# Fitting a minibinder to a strand edge and a helical patch on a DUF4442 protein

This site on a bacterial DUF4442 domain-containing protein poses a mixed chemical problem. A strand offers backbone hydrogen bonds, while the neighbouring helix and loops set greasy side chains among polar and charged ones. An 86-residue minibinder has to accommodate them all.

Target sequence: MLSQAFKQTLAMRIFTFFKIPLLSYCKPWVVKLEPNYCEAVIPLNKRTRNHVKSLYFGALAIGADMAAGAFLMDTIRRSGQKVGFIFKDFTADFLKLAKSDVHFICTEGKKVRAVVQKTIQTKKRANTTVNIIAKCPKASGDDIVARFTLTISVKALPL

Starting binder sequence: DDDDDEDDFYVVTISPPQNGKPMRATIRYYDKDDDDADAPELAALAKQGMQIKYDPATGRITVIMPAKGLTFEDAKAVLFVLDDLL

Predicted starting complex, target first:
């Protein structure tokens, strides 16, 4: 039988193929998606490496969306409500070159669930900002190679 | 309202590492409700189409682009292009 991580990866790849082609091109994998922990990977290969053999800054930026977006999509699906979303702000600090497959980690699933609940309850647009980190375990162990913030803006829609 | 505003735009910046600061990228989506003091000037530039600015004092590259037909992930594609050129 297929693992849960494989099924989550397949679902992510199908969704991104149609909706977020640039992320789909990076061939992401879901390592773990739990209520307050998401870890997803962008492999370092010819599709994602830059001229110095590290992950493109663009691939790092898109990978950050993946870790936070997984919480968002799961939350909206479980709510059974129509909820639209956009990203308002993004920051990235690139601290070290990403010299191996990059793991994106977000632990703020509670904030994502809270903002979705807020827009459903109020019918007004609601925003929250989450933090994501990136690590390259093979090349640099637990060192953080990049830090990100992403502001998620959601609005409950009429059924 | 924010989904239907044809005057929305993105601003993408990339700043090189300098003075102990890491390389930094930012992307901001501007809708009609954005209170950034620079938003009116940026909106006027965005109405002219894609604008690319370079600040030689800081090395910062700024791309201003209309948002119509584009997503936040499309704005992030600018970072792929800039990385490959730098």
């Amino acid at each position: 039988m297929l693992s849960q991580a494989f099924k989550q990866t397949l679902a992510m790849r199908i969704f991104t193929f149609f909706k977020i082609p640039l992320l789909s091109y990076c061939k992401p994998w879901v390592v773990k998606l739990e209520p307050n922990y998401c870890e997803a990977v962008i492999p370092l290969n010819k599709r994602t490496r830059n001229h110095v053999k590290s992950l493109y800054f663009g691939a790092l930026a898109i990978g950050a969306d993946m870790a936070a977006g997984a919480f968002l999509m799961d939350t909206i699906r479980r709510s059974g409500q129509k909820v639209g979303f956009i990203f308002k702000d993004f920051t990235a600090d690139f601290l070290k070159l990403a010299k191996s497959d990059v793991h994106f980690i977000c632990t703020e699933g509670k904030k994502v669930r809270a903002v979705v609940q807020k827009t459903i309850q109020t019918k007004k647009r609601a925003n929250t900002t989450v933090n994501i980190i990136a690590k390259c375990p093979k090349a640099s162990g637990d060192d953080i190679v990049a830090r990100f913030t992403l502001t998620i803006s959601v609005k409950a829609l009429p059924l | 309202d924010d989904d239907d505003d044809e005057d929305d735009f993105y601003v993408v910046t990339i700043s090189p590492p300098q003075n102990g600061k890491p390389m930094r990228a930012t992307i901001r989506y501007y809708d009609k409700d954005d209170d950034d003091a620079d938003a009116p000037e940026l909106a006027a530039l965005a109405k002219q189409g894609m604008q690319i600015k370079y600040d030689p004092a800081t090395g910062r590259i700024t791309v201003i682009m209309p948002a119509k037909g584009l997503t936040f992930e499309d704005a992030k594609a600018v970072l792929f292009v800039l990385d490959d050129l730098l």

All structures here are computed, and every change in binding is a prediction rather than a measurement. Each design is built on, and compared with, the best design so far.

## The pairing strand and the end of the third helix

Problem: Do Asp3Arg, Ala25Ser and Arg28Leu make the binder–target association less stable?

Solution: Yes, it is predicted to become far less stable, and the design is set aside. In the binder's second strand, Ala25 pairs its backbone with target Ala92 and rests against target Phe94, while Arg28 only grazes the target. Asp3, in the first helix, has no lasting contact. The variant cannot be placed reliably, so its contacts are unknown and no single substitution can be blamed.

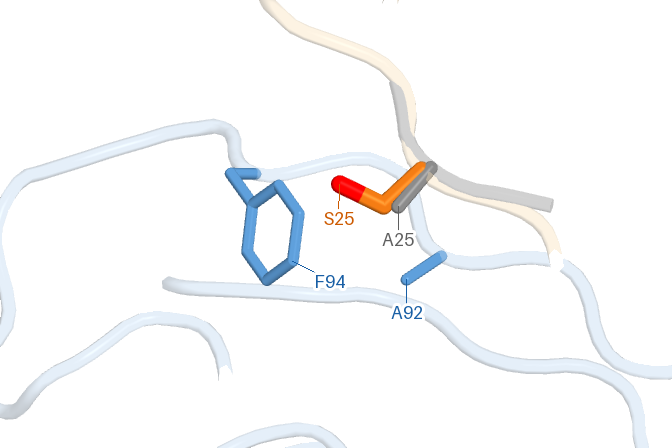
Ala25Ser near target Ala92 and Phe94, with the variant laid onto the earlier pose; the old side chain is gray, the new one orange and the target's residues blue. The close-ups each come from a single predicted structure, whose polar contacts are dashed; the text follows the consensus of the predictions, so the two can differ.

Problem: True or false: Tyr29Phe with Asp83Ala makes a weaker binder.

Solution: True, predicted binding weakens. Asp83, in the binder's third helix, hydrogen-bonds to target Asn50 and the backbone of target Phe57, and lies against target Tyr56. Alanine keeps only packing against Phe57. On the strand, Phe29 loses the tyrosine's contact with target Ile86 and shifts its backbone bonding from target Lys88 to Asp89. Either change could be costly, and neither is kept.

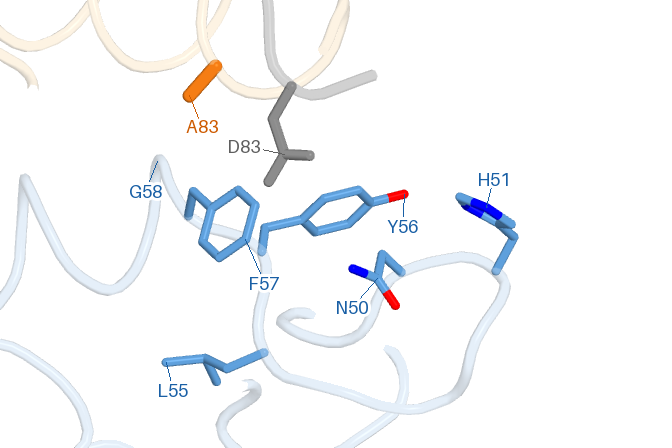
Asp83Ala among target Asn50, Tyr56 and Phe57.

Problem: Which direction does affinity move with Met23Tyr and Ala25Glu?

Solution: Sharply downward, in the prediction. Tyr23, in the loop before the binder's pairing strand, still meets target Phe57 and Phe94, and Glu25 keeps the alanine's contacts. Further along, binder Tyr29 loses its backbone pairing with target Lys88. The contacts hardly explain so large a drop, though a carboxylate against target Phe94 may be costly to strip of water.

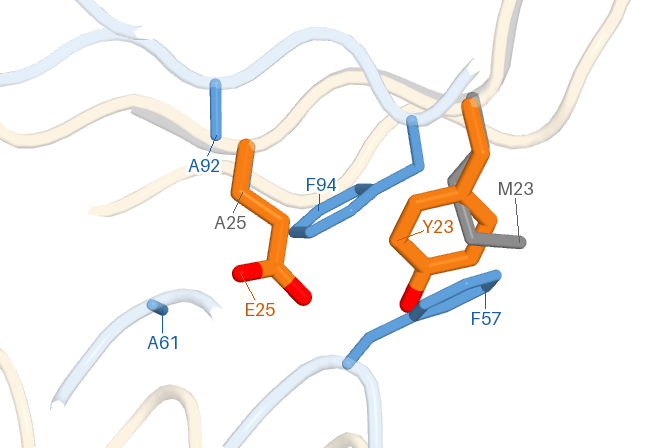
Met23Tyr and Ala25Glu beside target Phe57, Ala92 and Phe94.

Problem: Does Ile14Val make this a better binder?

Solution: No, it is predicted to be about the same. Ile14, in the binder's first strand, just brushes target Phe57, and the shorter valine has no lasting contact. That light touch seems to contribute little, and isoleucine stays.

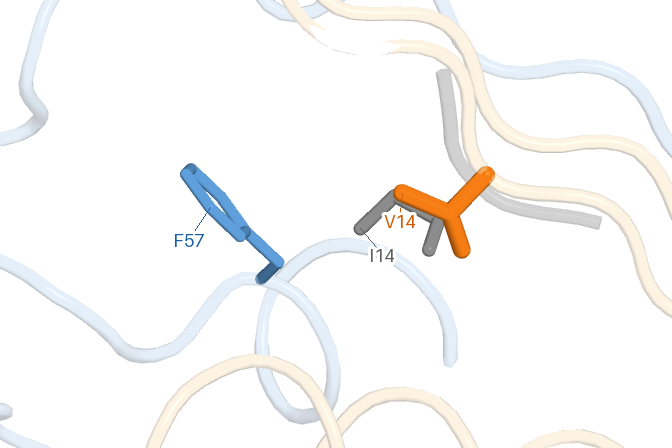
Ile14Val near target Phe57.

Problem: Do Arg28Lys and Asp83Phe make the association less stable?

Solution: Yes, modelled stability falls. Binder Lys28 remains marginal, like the arginine. Phe83 packs against target Phe57, Gly58 and Phe94 but cannot make the aspartate's hydrogen bonds. Together with the alanine design, this suggests that position 83 needs polar partners more than extra greasy surface, although both designs carry a second substitution.

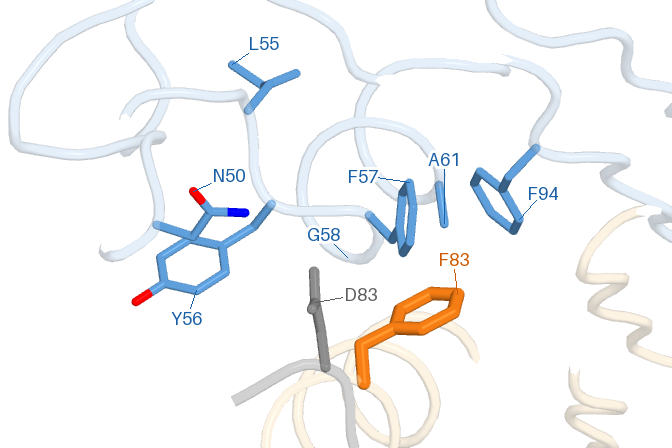
Asp83Phe among target Asn50, Phe57, Gly58 and Phe94.

## The chain ends and the aromatic contacts

Problem: True or false: Asp1Ser makes a weaker binder.

Solution: False, predicted binding strengthens, and this becomes the best design so far. The substitution removes a negative charge from the binder's very acidic N-terminus. Neither residue has a lasting contact with the target, so the contacts do not explain the gain.

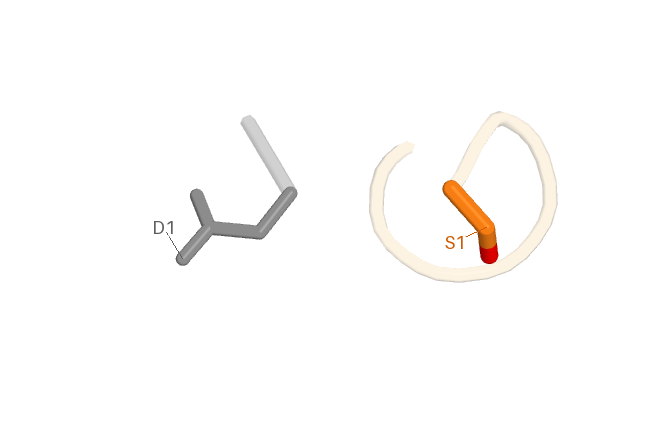
Asp1Ser, with the old binder laid onto the new pose and no target residue close enough to draw.

Problem: Which direction does affinity move with Asp31Glu and Phe80Leu?

Solution: Downward, by prediction. On the binder's strand, Glu31 preserves the aspartate's salt bridge to target Lys88. In the third helix, Phe80 spreads across target Leu22, Tyr56, Gly58, Ala59 and Ile62, whereas leucine reaches only Gly58. Binder Glu73 also leaves target Leu22 and Leu23 and approaches the like-charged target Asp65. An underfilled hydrophobic patch is a plausible cause.

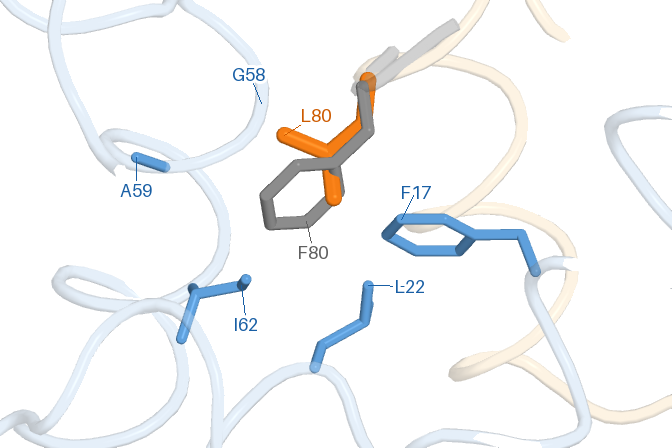
Phe80Leu beside target Leu22, Gly58, Ala59 and Ile62, with the old binder laid onto the new pose.

Problem: Do Arg24Asn and Phe72Ile make this a better binder?

Solution: No, a worse one is predicted. On the binder's strand, Asn24 trades a salt bridge with target Asp93 for hydrogen bonds to that residue and the backbone of target Ala92. Phe72, in the third helix, lies along the target strand from Phe87 to Phe90, but isoleucine touches only Phe87. The lost charge pair and the reduced packing could both matter.

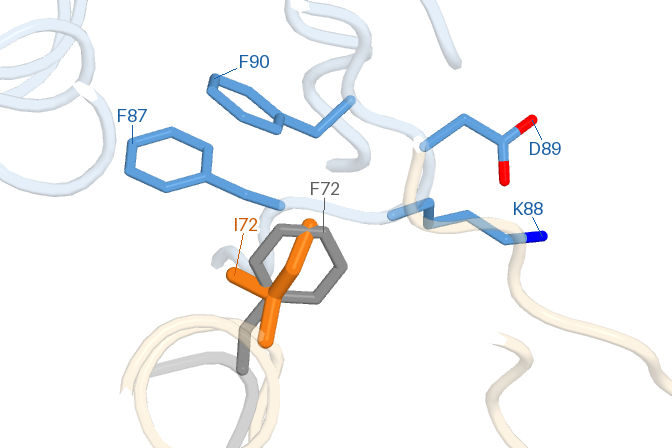
Phe72Ile beside target Phe87, Lys88, Asp89 and Phe90.

Problem: Do Met23Ile and Leu86Phe make the association less stable?

Solution: No, computed stability rises, and both are carried forward. Binder Ile23 keeps the methionine's packing against target Phe57 and Phe94 and its backbone bond to Phe94. At the binder's C-terminus, Leu86 has no lasting contact, but phenylalanine reaches target Phe57. This added aromatic contact may help, though the two substitutions are not tested separately.

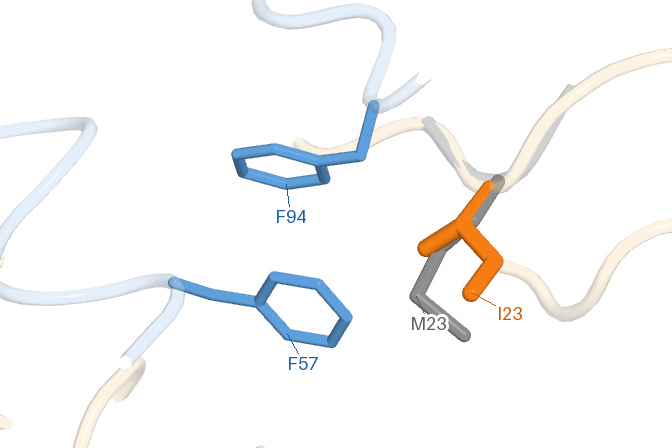
Met23Ile beside target Phe57 and Phe94.

Problem: True or false: Phe72Leu with Asp83Asn makes a weaker binder.

Solution: True, it is predicted to be much weaker. Binder Leu72 holds target Phe87 and Phe90 but loses Lys88 and Asp89. Asn83 still bonds to the backbone of target Phe57, yet loses target Asn50, as alanine and phenylalanine do. Even close chemical relatives appear to be poor stand-ins, at least in combination.

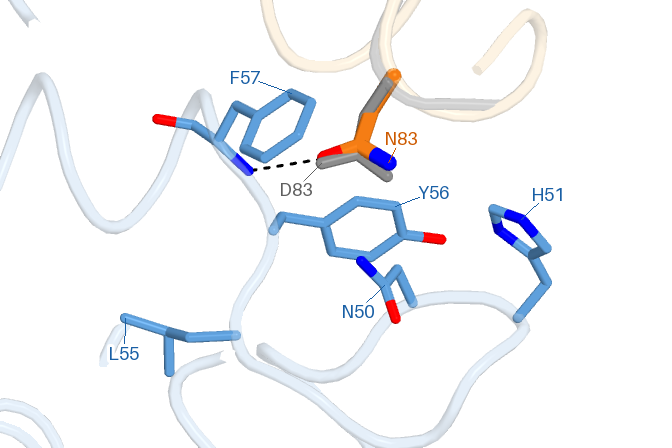
Asp83Asn among target Asn50, Tyr56 and Phe57.

Problem: Which direction does affinity move with Ala25Leu and Phe80Trp?

Solution: Steeply downward, according to the prediction. Binder Leu25 keeps the backbone pairing and adds packing against target Phe90 and Ala92. Trp80 covers the phenylalanine's patch and also reaches target Leu22. More contact does not help here, perhaps because larger side chains crowd a snug fit. Every replacement of Ala25 accompanies a large predicted loss, though none is tested alone.

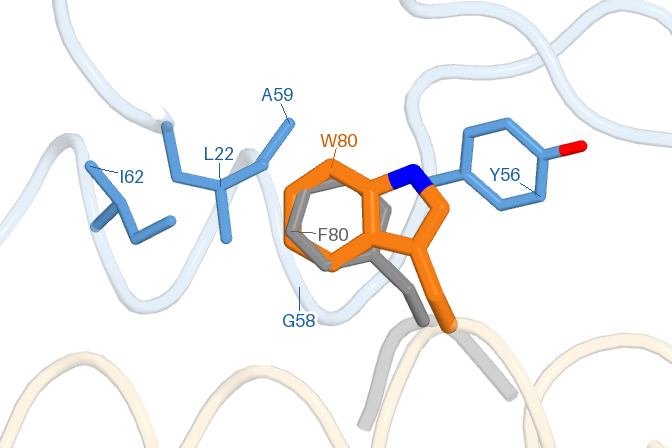
Phe80Trp against target Leu22, Tyr56, Gly58, Ala59 and Ile62.

## The periphery and the helix facing target Asp65

Problem: Does Thr26Trp make this a better binder?

Solution: No, predicted binding is much the same, and threonine stays. On the binder's strand, Thr26 packs against target Thr91. Tryptophan instead hydrogen-bonds to target Asp89, which also gains a salt bridge from binder Arg28. The exchange seems roughly even.

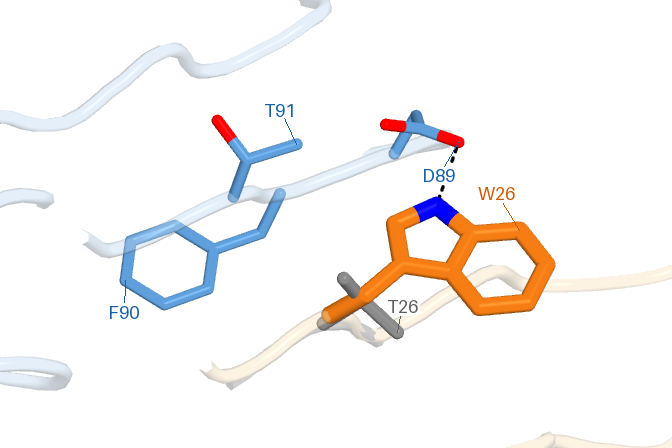
Thr26Trp near target Asp89, Phe90 and Thr91.

Problem: Does Lys76Ala make the association less stable?

Solution: No, it is predicted to become more stable, and the substitution is kept. Lys76, in the binder's third helix, forms a salt bridge with target Asp65, bonds to the backbone of target Ala61 and packs against target Ile62 and Phe90. Alanine only skims the target helix, while binder Phe72 gives up target Lys88 and Asp89 and gains Asp65. Burying a long, charged side chain among these largely nonpolar neighbours may cost more than its bonds repay.

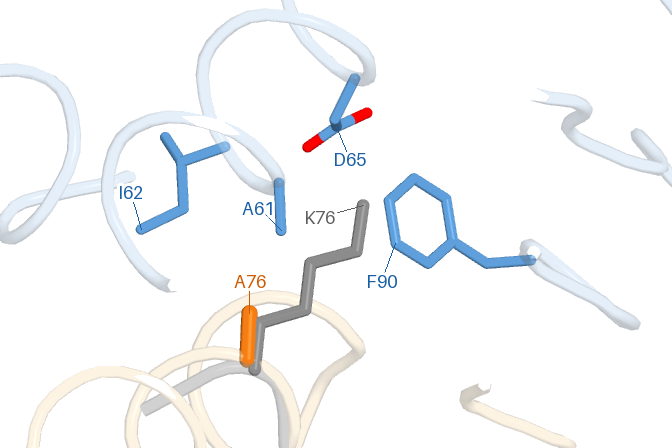
Lys76Ala beside target Ala61, Ile62, Asp65 and Phe90.

Problem: True or false: Asp7Asn makes a weaker binder.

Solution: False; predicted binding barely shifts, and aspartate stays. Neither side chain in this binder loop holds a contact with the target. Removing a negative charge near the N-terminus is therefore no general recipe for improvement.

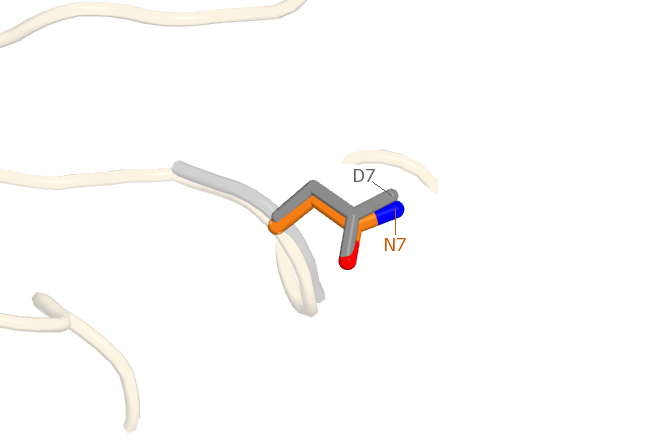
Asp7Asn, with no target residue close enough to draw.

Problem: Which direction does affinity move with Ala77Val?

Solution: Nowhere much; predicted affinity stays put. At this position in the binder's third helix, alanine and valine both just graze target Leu22. A new hydrogen bond from binder Asp84 to target His51 brings no evident benefit, and alanine remains.

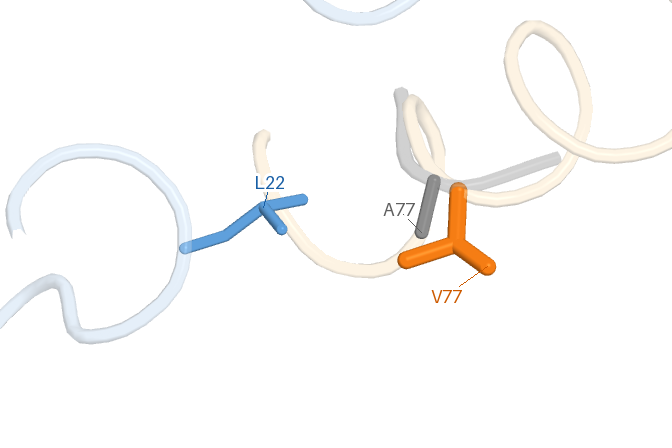
Ala77Val near target Leu22.

Problem: Do Glu73Gln and Leu79Glu make this a better binder?

Solution: No, a far worse one is predicted. Both lie in the binder's third helix. Glu73 packs against target Ile20, Leu22 and Ile62 and bonds to the backbone of target Leu22 and Leu23, whereas glutamine bonds to target Asp65. Glu79 exchanges the leucine's contact with target Phe57 for Gly58, and binder Asp83 loses its bond to the Phe57 backbone. A charge in the hydrophobic patch is a likely culprit, but its effect is not isolated.

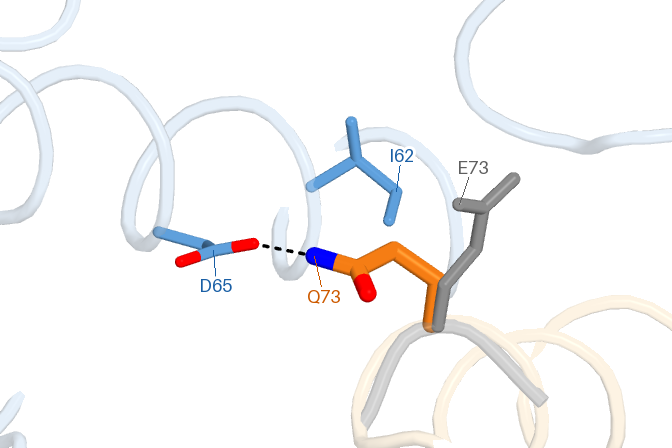
Glu73Gln near target Ile62 and Asp65, with the old binder laid onto the new pose.

Problem: Do Pro22Tyr, Asp34Tyr and Phe72Arg make the association less stable?

Solution: Yes, far less stable in the model. In the binder's loops, Tyr22 keeps target Leu95 but loses Asp93, and Tyr34 gives up a salt bridge to target Lys88. Arg72 still touches target Phe87 and Phe90 and gains a salt bridge to target Asp65. As with Lys76, pairing with Asp65 may not pay for a charge in greasy surroundings, though the loop changes could also be responsible.

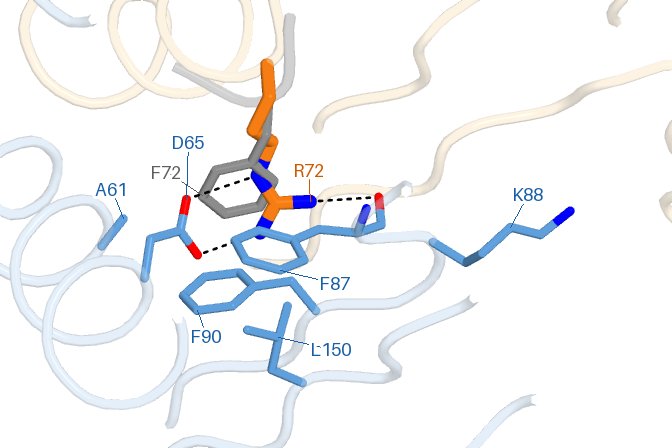
Phe72Arg among target Asp65, Phe87 and Phe90.

Problem: True or false: Leu42Tyr, Ile64Val and Glu73Tyr make a weaker binder.

Solution: False, predicted binding strengthens, and all three are kept. Positions 42 and 64, in the binder's second helix and fourth strand, have no lasting target contact before or after. Tyr73 leaves the glutamate's contacts around target Leu22 to pack against target Asp65 and hydrogen-bond to it. A neutral ring may suit this acidic neighbour, but Gln73 makes a bond to Asp65 in a design that fares badly, and effects on the binder's own fold cannot be excluded.

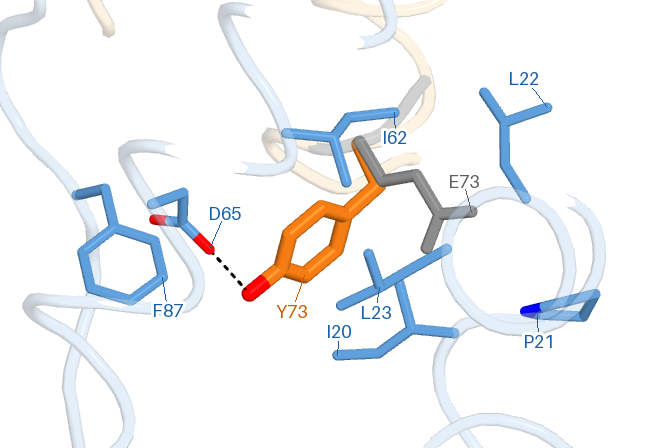
Glu73Tyr near target Ile20, Leu22, Ile62 and Asp65.

## The whole interface

The best design overall carries Asp1Ser, Met23Ile, Leu42Tyr, Ile64Val, Glu73Tyr, Lys76Ala and Leu86Phe. It is predicted to bind far better than the starting design, with a confidently modelled interface.

Final binder sequence: SDDDDEDDFYVVTISPPQNGKPIRATIRYYDKDDDDADAPEYAALAKQGMQIKYDPATGRITVVMPAKGLTFYDAAAVLFVLDDLF

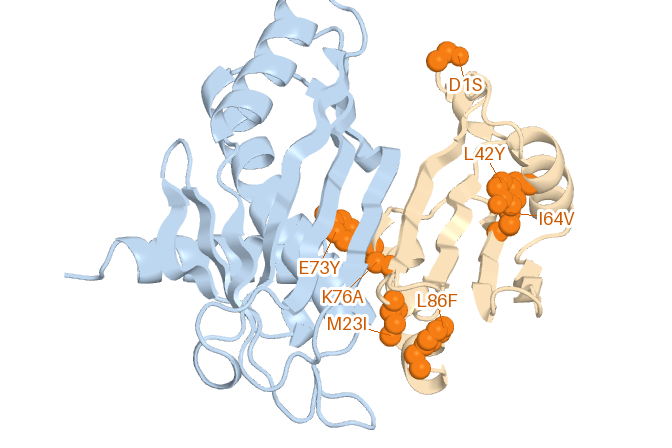
The final complex, with the target pale blue, the binder pale orange and the side chains that differ from the start as orange spheres.

The predictions favor a binder whose residues 23, 25, 27 and 29 pair their backbone with the target strand from Phe94 to Lys88. They favor a hydrophobic side chain at 23 and a small alanine at 25. Binder Arg24 complements target Asp93, while binder Asp31 and Asp34 complement target Lys88.

On the binder's helix, the predictions favor phenylalanine at 72 against target Phe87 and Phe90, and at 80 over the patch from target Tyr56 to Ile62. Binder Ile23, Leu79 and Phe86 surround target Phe57 with nonpolar surface, and binder Asp83 bonds to its backbone and to target Asn50. Near target Asp65, neutral residues are favored: alanine at binder position 76 and, less certainly, tyrosine at 73.

The changes to avoid, inferred mostly from combined substitutions, are enlarging Ala25, resizing Phe72 or Phe80, replacing Asp83, and placing charges in the hydrophobic contact area, even where they can form a salt bridge.